Researcher: The target is UPF0250 protein COA42_05480, from Gammaproteobacteria, and the binder is a nanobody.
Target sequence: MSEQTPPKIEFPCPDYLIKSMGVATDDYKQAVLAVMDKHAPGYDLDKVTVKPSRNGRFISVTVFIVATGLPQLQAIFDDLKKHPSTKMVL
Starting nanobody, with both chains numbered sequentially as shown: EVQLVESGGGLVQAGGSLRLSCAASGFTIIGLLLYWYRQAPGKEREWVAAINILLFTDYADSVKGRFTISRDNSKNTVYLQMNSLKPEDTAVYYCNVEDYSSRGGYPEYWGQGTQVTVSS

Co-folded model of the target and the binder:
């Protein structure tokens, strides 16, 4: 079916939400934050949230960044998706 | 009052297609993360697809290449196009929205679901 027109986003976009879900380990949260340190340094640590899945096997890490453009976002997604424990990235 | 209403489910033969819709009322989906989940009888609810505000998508491995999530912000609706359906896709399908704009957490909203049955 046809693709929808994406909404217009101006960059830099403050408080852009990234959500990454993966295997529930302390290492996974740190891996997500390392990707953010690399591509979006200066994100607000006080806004990082971690929510476990119902069965406790996964955690969802949410980070708000200043998004500088689609290339940055794609690099973030690619790095997060490379991690073997990642199940979903948005 | 917040409502999510799924529709478009039904009985279809294997190899067929269905398009599910989830219409939101009482709030706008703009700026929200949107999900489809499914639950087969006797099984846990499982994530199927997700889409963000920039139309980035991700899918469960079991549906990649067959299902497509999309959103139409002007109709306040999220869709799931399901192609090449298999009997194992039989389930009640739920849409879900997530709003991370709230301090101290985020509300989750669920629809009541729509049944998809794929016969062999």
């Amino acid at each position: 079916m046809s693709e929808q027109t994406p909404p217009k986003i101006e960059f830099p976009c403050p408080d852009y939400l990234i959500k990454s879900m993966g295997v529930a380990t302390d290492d996974y949260k740190q891996a997500v934050l390392a990707v953010m340190d690399k591509h979006a340094p200066g994100y607000d640590l006080d806004k990082v949230t971690v929510k476990p899945s119902r069965n406790g096997r996964f955690i969802s890490v949410t980070v708000f960044i200043v998004a500088t453009g689609l290339p940055q976002l794609q690099a973030i997604f690619d790095d997060l998706k490379k991690h073997p424990s990642t199940k979903m990235v948005l | 009052e917040v409502q999510l209403v799924e529709s478009g489910g039904g009985l279809v033969q294997a190899g067929g297609s269905l398009r599910l819709s989830c219409a939101a009322s009482g709030f706008t989906i703009i700026g929200l993360l949107l999900y489809w989940y499914r639950q087969a009888p006797g099984k846990e609810r499982e994530w199927v697809a997700a889409i963000n505000i920039l139309l980035f998508t991700d899918y469960a491995d079991s549906v990649k290449g067959r299902f497509t999530i999309s959103r139409d912000n002007s109709k306040n609706t999220v869709y799931l196009q399901m192609n090449s359906l298999k009997p194992e896709d039989t389930a009640v399908y739920y849409c879900n929205v997530e709003d991370y704009s709230s301090r101290g957490g985020y509300p989750e909203y669920w629809g009541q679901g729509t049944q998809v049955t794929v016969s062999s």
Every structure and every binding outcome discussed here is computed: each is a model's prediction, not an experimental measurement.

The first mutation is T57S, in CDR2. How does it compare with the starting design, our first incumbent?

Modeller: It ranks about level, so the starting design remains the incumbent. Thr57 lies at the edge of the interface, only grazing the target's Lys81 and Leu90, and Ser57 does the same. Serine keeps the hydroxyl and loses one methyl group, which probably matters little where contact is so slight.

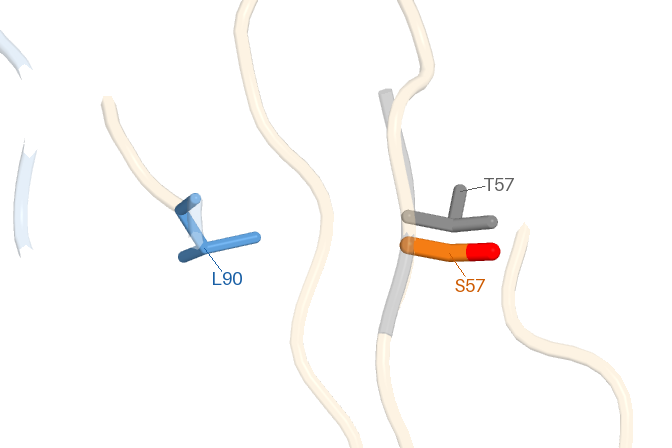
Close-up of T57S near the target's Leu90, with the old side chain in gray, the new one in orange and the target's residues in blue. Dashes in these pictures mark polar contacts in a single prediction; the text follows the consensus of the predictions, so the two can differ.

Researcher: Next is a double mutant, L32K in CDR1 with I53K in CDR2. What do two added lysines do?

Modeller: The pair is predicted to be helpful: this mutant ranks higher and becomes the incumbent. Residue 32 has no lasting contact with the target as either leucine or lysine. Ile53 sits against the target's Ile9 and Tyr16, and Lys53 keeps both neighbors, plausibly because lysine's long carbon chain can still make nonpolar contact. That accounts for tolerance, not for the gain, and the two mutations aren't tested separately.

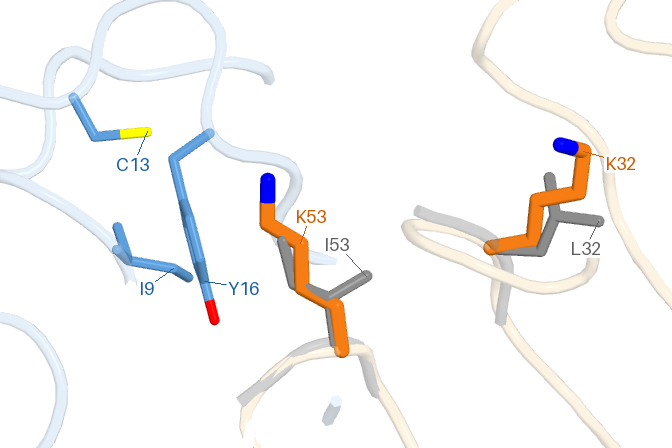
Close-up of I53K and L32K, with the target's Ile9, Cys13 and Tyr16.

Researcher: With both lysines in place, take Y100I in CDR3. Tyr100 lies against the target's Leu17 and Thr62. What happens when the aromatic ring goes?

Modeller: This mutant ranks higher, and Y100I is carried forward. Ile100 keeps Leu17 but gives up Thr62. Nearby, the binder's Ser102 gains contacts with the target's Asp15, Lys47 and Phe64. A likely reason is that a smaller, purely nonpolar side chain suits Leu17 while letting the rest of the loop come closer.

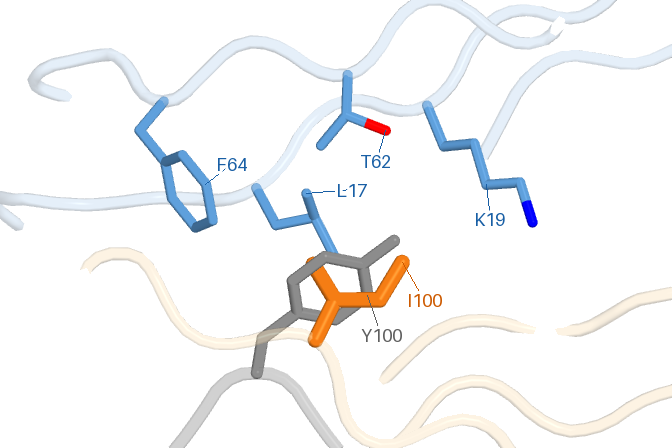
Close-up of Y100I, with the target's Leu17, Lys19, Thr62 and Phe64.

Researcher: Staying in CDR3, what about P107A, built on that new incumbent?

Modeller: It is predicted to be helpful, and it too is kept. The contacts don't say why. Neither Pro107 nor Ala107 has a steady contact with the target, and the one listed change is a loss, that of Ser102 against Lys47. Alanine does restrict the backbone less than proline, so an effect on the loop itself is possible, but nothing here shows it.

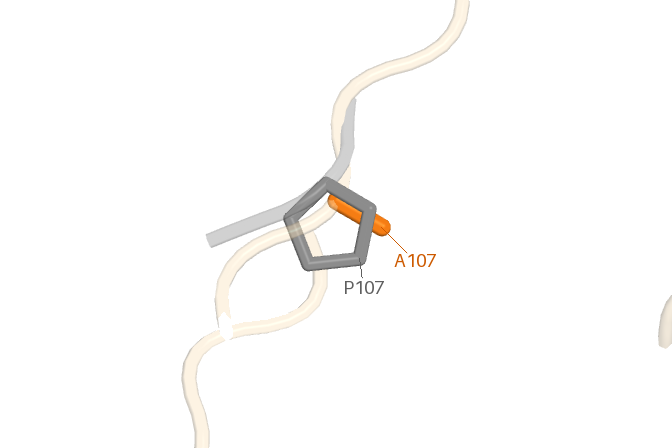
Close-up of P107A, where no target residue is close enough to be drawn.

Researcher: Now Y35S in CDR1 together with L54F in CDR2. In the incumbent, Tyr35 hydrogen-bonds to the target's Lys19 and lies against Met88 and Leu90, while Leu54 touches Ile9 and Tyr16. Where does this double mutant land?

Modeller: Level with the incumbent, which therefore stays. Ser35 loses all of Tyr35's steady contacts, whereas Phe54 keeps both of Leu54's. Elsewhere, the binder's Trp47 gains the target's Met21 and Phe56 gains Ile9, while Leu33 loses Leu17, Asn52 loses Leu90 and Lys53 loses Ile9. The binder's Arg45 also comes near the target's Arg54, a pairing of like charges. Perhaps the large aromatic Phe54 offsets some of the loss at 35, but the pair can't show what either mutation does alone.

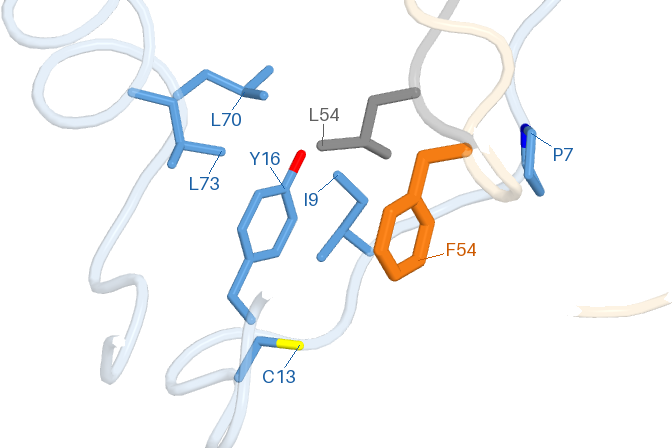
Close-up of L54F, with the target's Pro7, Ile9, Cys13, Tyr16, Leu70 and Leu73.

Researcher: Then try position 35 alone, with Y35I. Isoleucine is nonpolar, and so are Met88 and Leu90.

Modeller: It ranks far lower, and the incumbent keeps Tyr35. Ile35 does stay against Met88 and Leu90, but the hydrogen bond to Lys19 is gone. Losing that polar partner is a plausible cause, though not a full one, since the Y35S and L54F mutant also lacks the bond and holds level.

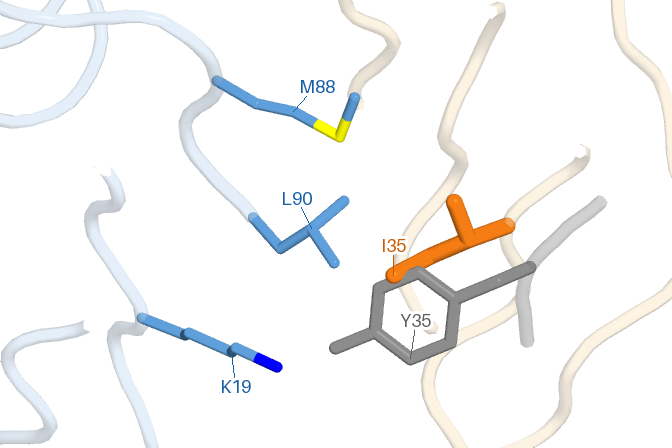
Close-up of Y35I, with the target's Lys19, Met88 and Leu90.

Researcher: What about Y35P combined with I100V, a mutation in CDR1 and one in CDR3?

Modeller: This mutant is predicted to be strongly harmful, so neither mutation is adopted. The model finds no binding arrangement it can trust, which leaves no new contacts to compare with Tyr35's hold on Lys19, Met88 and Leu90, or with Ile100's on Leu17. Proline can't form tyrosine's side-chain hydrogen bond and it stiffens the backbone, so it is a reasonable suspect, but I100V is not cleared by this result.

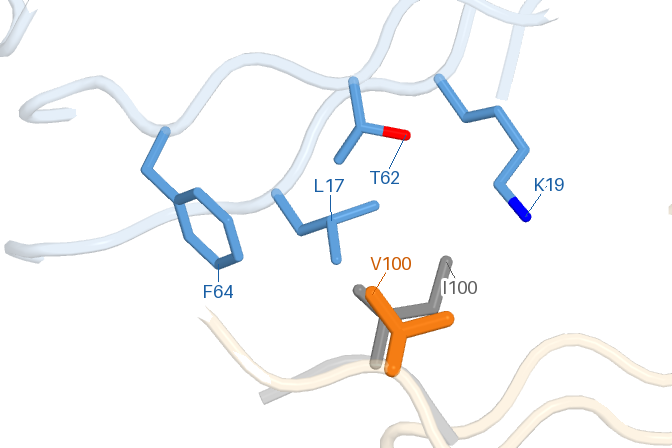
Close-up of I100V, with the target's Leu17, Lys19, Thr62 and Phe64.

Researcher: Y35R puts a long, positively charged side chain at the same CDR1 position. Does its reach help?

Modeller: No, it ranks far lower, and Tyr35 stays. Arg35 still reaches Met88 and Leu90, but it replaces the hydrogen bond to Lys19 with a second positive charge nearby. Repulsion between the two is the likely problem. The binder's Asp58 also loses its contact with Met88.

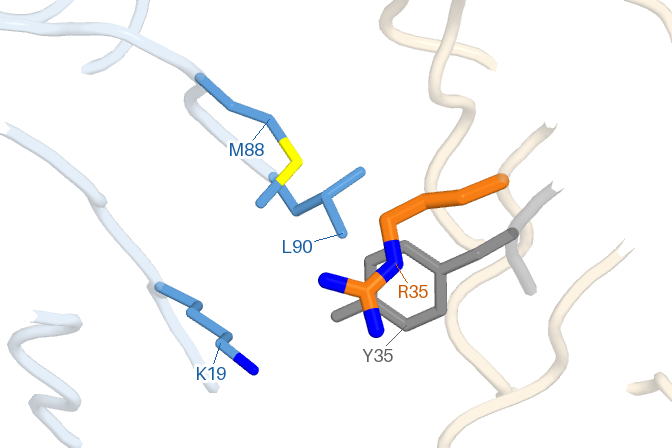
Close-up of Y35R, with the target's Lys19, Met88 and Leu90.

Researcher: Consider K53P in CDR2 with E98R in CDR3. In the incumbent, Lys53 touches Ile9 and Tyr16, and Glu98 forms a salt bridge with the target's Lys19.

Modeller: The double mutant ranks far lower and is set aside. The binder also settles into a different pose, so the contacts don't compare one for one. Pro53 has no steady contact. Arg98 rests against Tyr16 and hydrogen-bonds to the backbone of Leu17. Reversing the charge at 98 removes the salt bridge, a probable contributor, but K53P may share the blame.

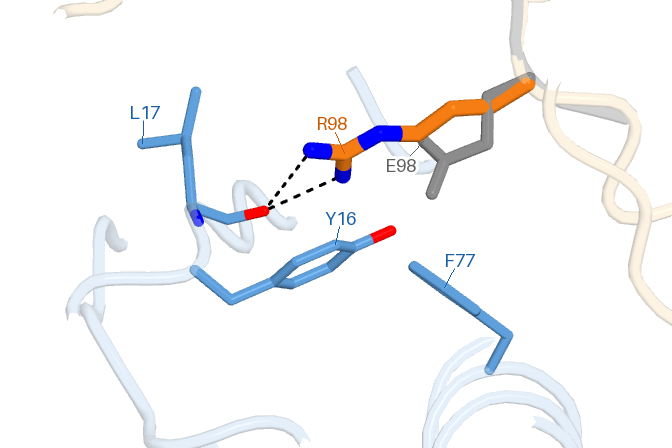
Close-up of E98R, with the old binder laid onto the new pose, and the target's Tyr16, Leu17 and Phe77.

Researcher: Back to CDR1 with Y35T. Threonine is small but keeps a hydroxyl. Is that enough?

Modeller: It isn't; this mutant ranks far lower and the incumbent stands. Thr35 only brushes Leu90, and it loses both the hydrogen bond to Lys19 and the contact with Met88. Trp47 gains Met21, while Lys53 loses Ile9 and Phe56 loses the target's Gln74. Threonine is probably too small to replace the tyrosine. Why Y35S fares better alongside L54F remains unexplained.

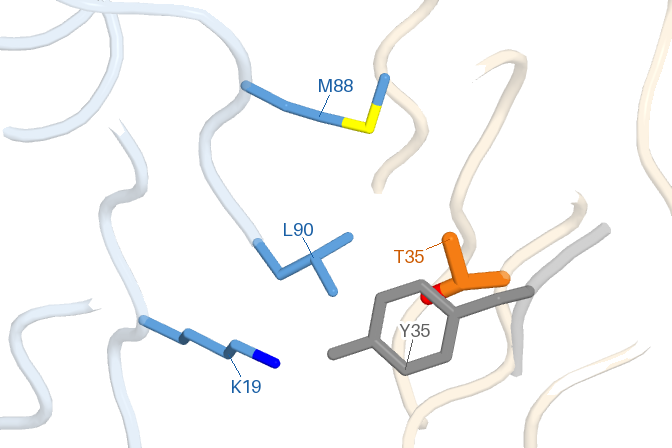
Close-up of Y35T, with the target's Lys19, Met88 and Leu90.

Researcher: Next, L54T in CDR2 with Y106F in CDR3. Leu54 touches Ile9 and Tyr16, and Tyr106 only skims the target's Lys51.

Modeller: Together they are predicted to be harmless, with no gain to carry forward. Thr54 keeps Ile9 and Tyr16, adds Leu70 and forms a hydrogen bond to Tyr16. Phe106 skims Lys51 just as tyrosine does, and Ser102 gains Lys47. Threonine has both a methyl and a hydroxyl group, which may be why it copes at this mixed site.

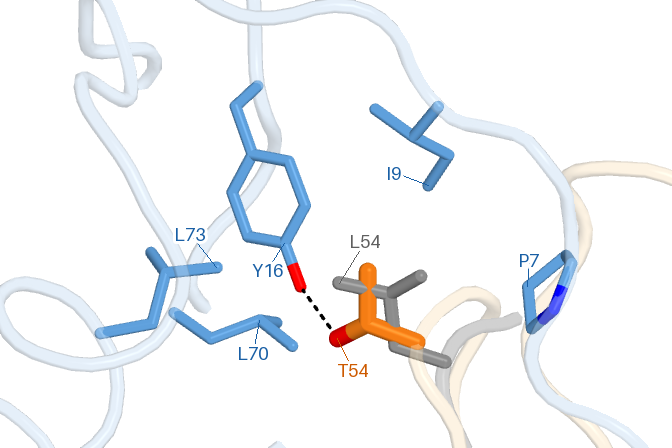
Close-up of L54T, with the target's Pro7, Ile9, Tyr16, Leu70 and Leu73.

Researcher: A50F enlarges a small CDR2 residue that sits against Met88 and Leu90. Does more nonpolar surface pay off?

Modeller: It ranks far lower, so Ala50 stays. Phe50 keeps Leu90 but loses Met88. Its neighbors suffer too: Asn52 loses Leu90, and Phe56 loses Leu73 and Gln74. The simplest inference is that the ring is too bulky for this spot and disturbs the contacts around it.

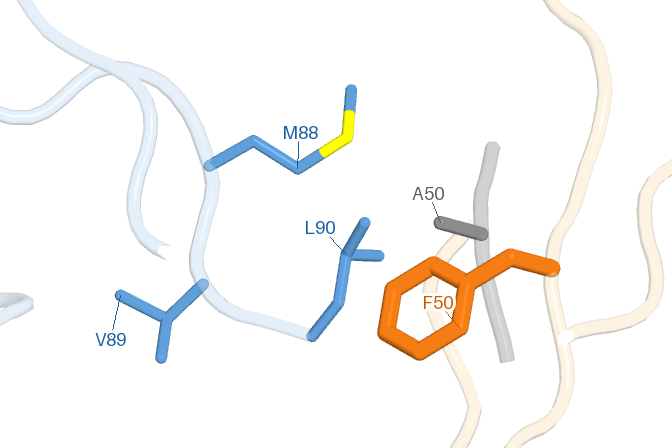
Close-up of A50F, with the target's Met88, Val89 and Leu90.

Researcher: And L33T in CDR1 with L54V in CDR2? Leu33 lies against Leu17 and Leu90.

Modeller: This pair is predicted to be strongly harmful and is dropped. Thr33 keeps Leu90 but loses Leu17. Val54 keeps Ile9, swaps Tyr16 for Leu70, and Ser102 gains Lys47. Threonine is smaller and more polar than leucine, a poorer match for two leucines, so L33T may well contribute. The share owed to L54V is unknown.

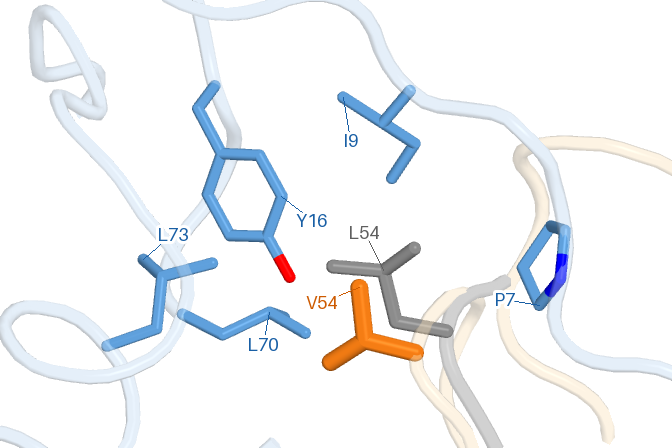
Close-up of L54V, with the target's Pro7, Ile9, Tyr16, Leu70 and Leu73.

Researcher: N52Y and K53M change two neighbors in CDR2. Asn52 touches Leu90, and Lys53 touches Ile9 and Tyr16.

Modeller: The mutant ranks far lower, and the incumbent holds. No dependable pose emerges, so there are no new contacts to read for either residue. Tyrosine is much larger than asparagine, and crowding at 52 is possible, but the result can't be assigned to one mutation.

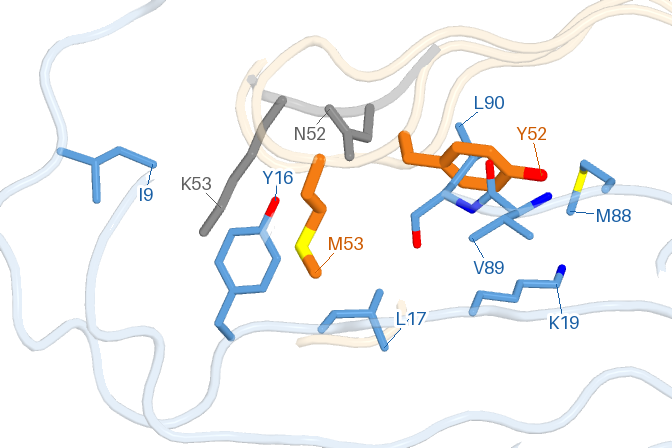
Close-up of N52Y and K53M, laid onto the earlier design's pose, with the target's Ile9, Tyr16, Leu17, Lys19, Met88, Val89 and Leu90.

Researcher: What does serine do at two nonpolar positions, with L33S in CDR1 and A50S in CDR2?

Modeller: This mutant ranks far lower, and both original residues remain. Ser33 keeps Leu90 but loses Leu17, as Thr33 does. Ser50 makes only faint contact with Met88, Val89 and Leu90, where Ala50 sits firmly against Met88 and Leu90. Small polar side chains probably suit this greasy surface poorly, though the two effects aren't separated.

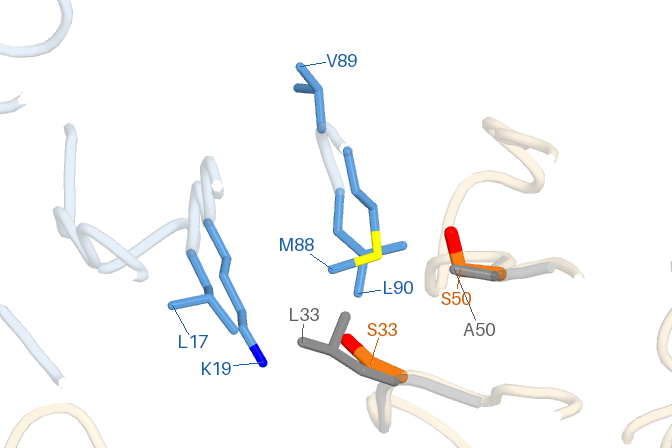
Close-up of L33S and A50S, with the target's Leu17, Lys19, Met88, Val89 and Leu90.

Researcher: Now L55G in CDR2 with I100V in CDR3. Leu55 reaches the target's Gln4 and Pro6, and Ile100 rests on Leu17.

Modeller: This one ranks lower, though not drastically, and isn't carried forward. Gly55 has no side chain to hold Gln4 and Pro6, a likely cost. Val100 keeps Leu17 and adds Phe64, so its own contacts show no obvious harm. Still, Lys53 loses Ile9, Phe56 loses Gln74 and Asp58 loses Lys81, and the pair leaves the cause shared.

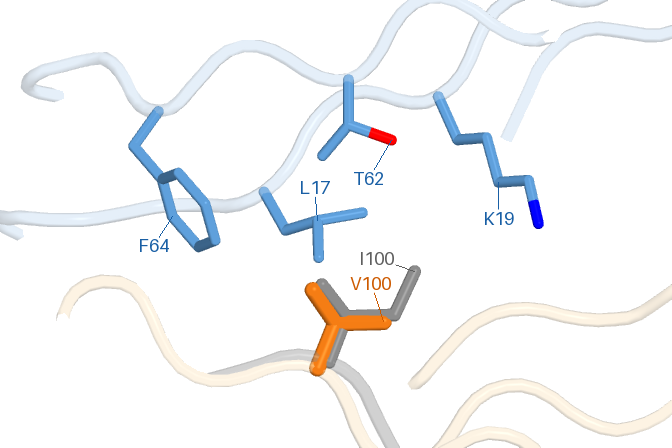
Close-up of I100V, with the target's Leu17, Lys19, Thr62 and Phe64.

Researcher: N52I tests position 52 in CDR2 by itself. Could isoleucine do better against Leu90?

Modeller: It is predicted to be strongly harmful, and Asn52 stays. Again the model offers no pose worth trusting, so whether Ile52 would meet Leu90 can't be read. Isoleucine lacks asparagine's polar group, which may matter, but no contact confirms it.

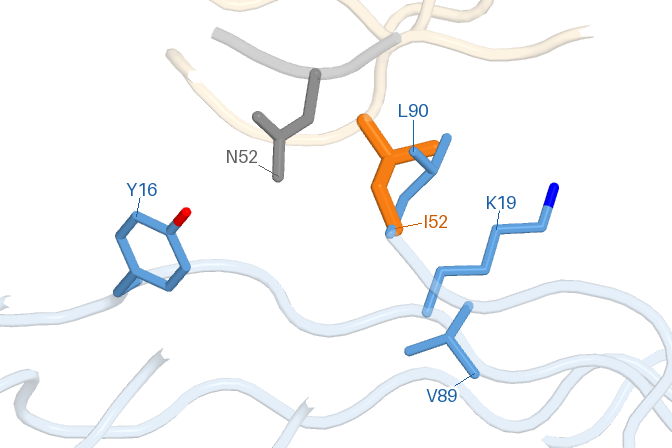
Close-up of N52I, laid onto the earlier design's pose, with the target's Tyr16, Lys19, Val89 and Leu90.

Researcher: So which design stands at the end?

Modeller: The best is the incumbent carrying L32K, I53K, Y100I and P107A, and it ranks far higher than the starting design.
Final nanobody sequence: EVQLVESGGGLVQAGGSLRLSCAASGFTIIGKLLYWYRQAPGKEREWVAAINKLLFTDYADSVKGRFTISRDNSKNTVYLQMNSLKPEDTAVYYCNVEDISSRGGYAEYWGQGTQVTVSS

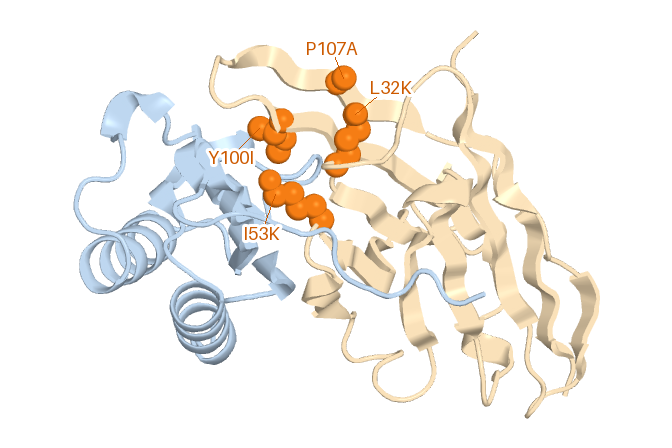
The whole final complex, with the target in pale blue, the binder in pale orange, and the side chains that differ from the start as orange spheres.

Researcher: What does this target want from a binder?

Modeller: The predictions favor a nonpolar surface with a few well-placed polar groups. The target's Leu17, Met88 and Leu90 form its center. Against them, position 33 favors leucine; threonine and serine both appear in far weaker mutants, though always with a second mutation. Position 50 favors small, nonpolar alanine, and phenylalanine alone is costly.

Lys19 calls for a hydrogen-bonding or negative partner. Tyr35 and Glu98 fill those roles, and added positive charge there is best avoided. Isoleucine, threonine and arginine each fail alone at 35; serine holds level only beside L54F, for reasons unresolved. Asn52 is also best kept, since isoleucine alone costs the model its pose.

At the edges, Leu55 and Phe56 supply nonpolar contact with Pro6 and with Leu73 and Phe77. Removing Leu55's side chain looks unwise, although that test included I100V. Position 54 seems more forgiving, with phenylalanine and threonine both found in mutants that hold level. Lysine works at 53 in the best design, and isoleucine at 100 is predicted to improve on tyrosine. P107A helps too, but without a contact to explain it, it is a result to note rather than a rule to apply.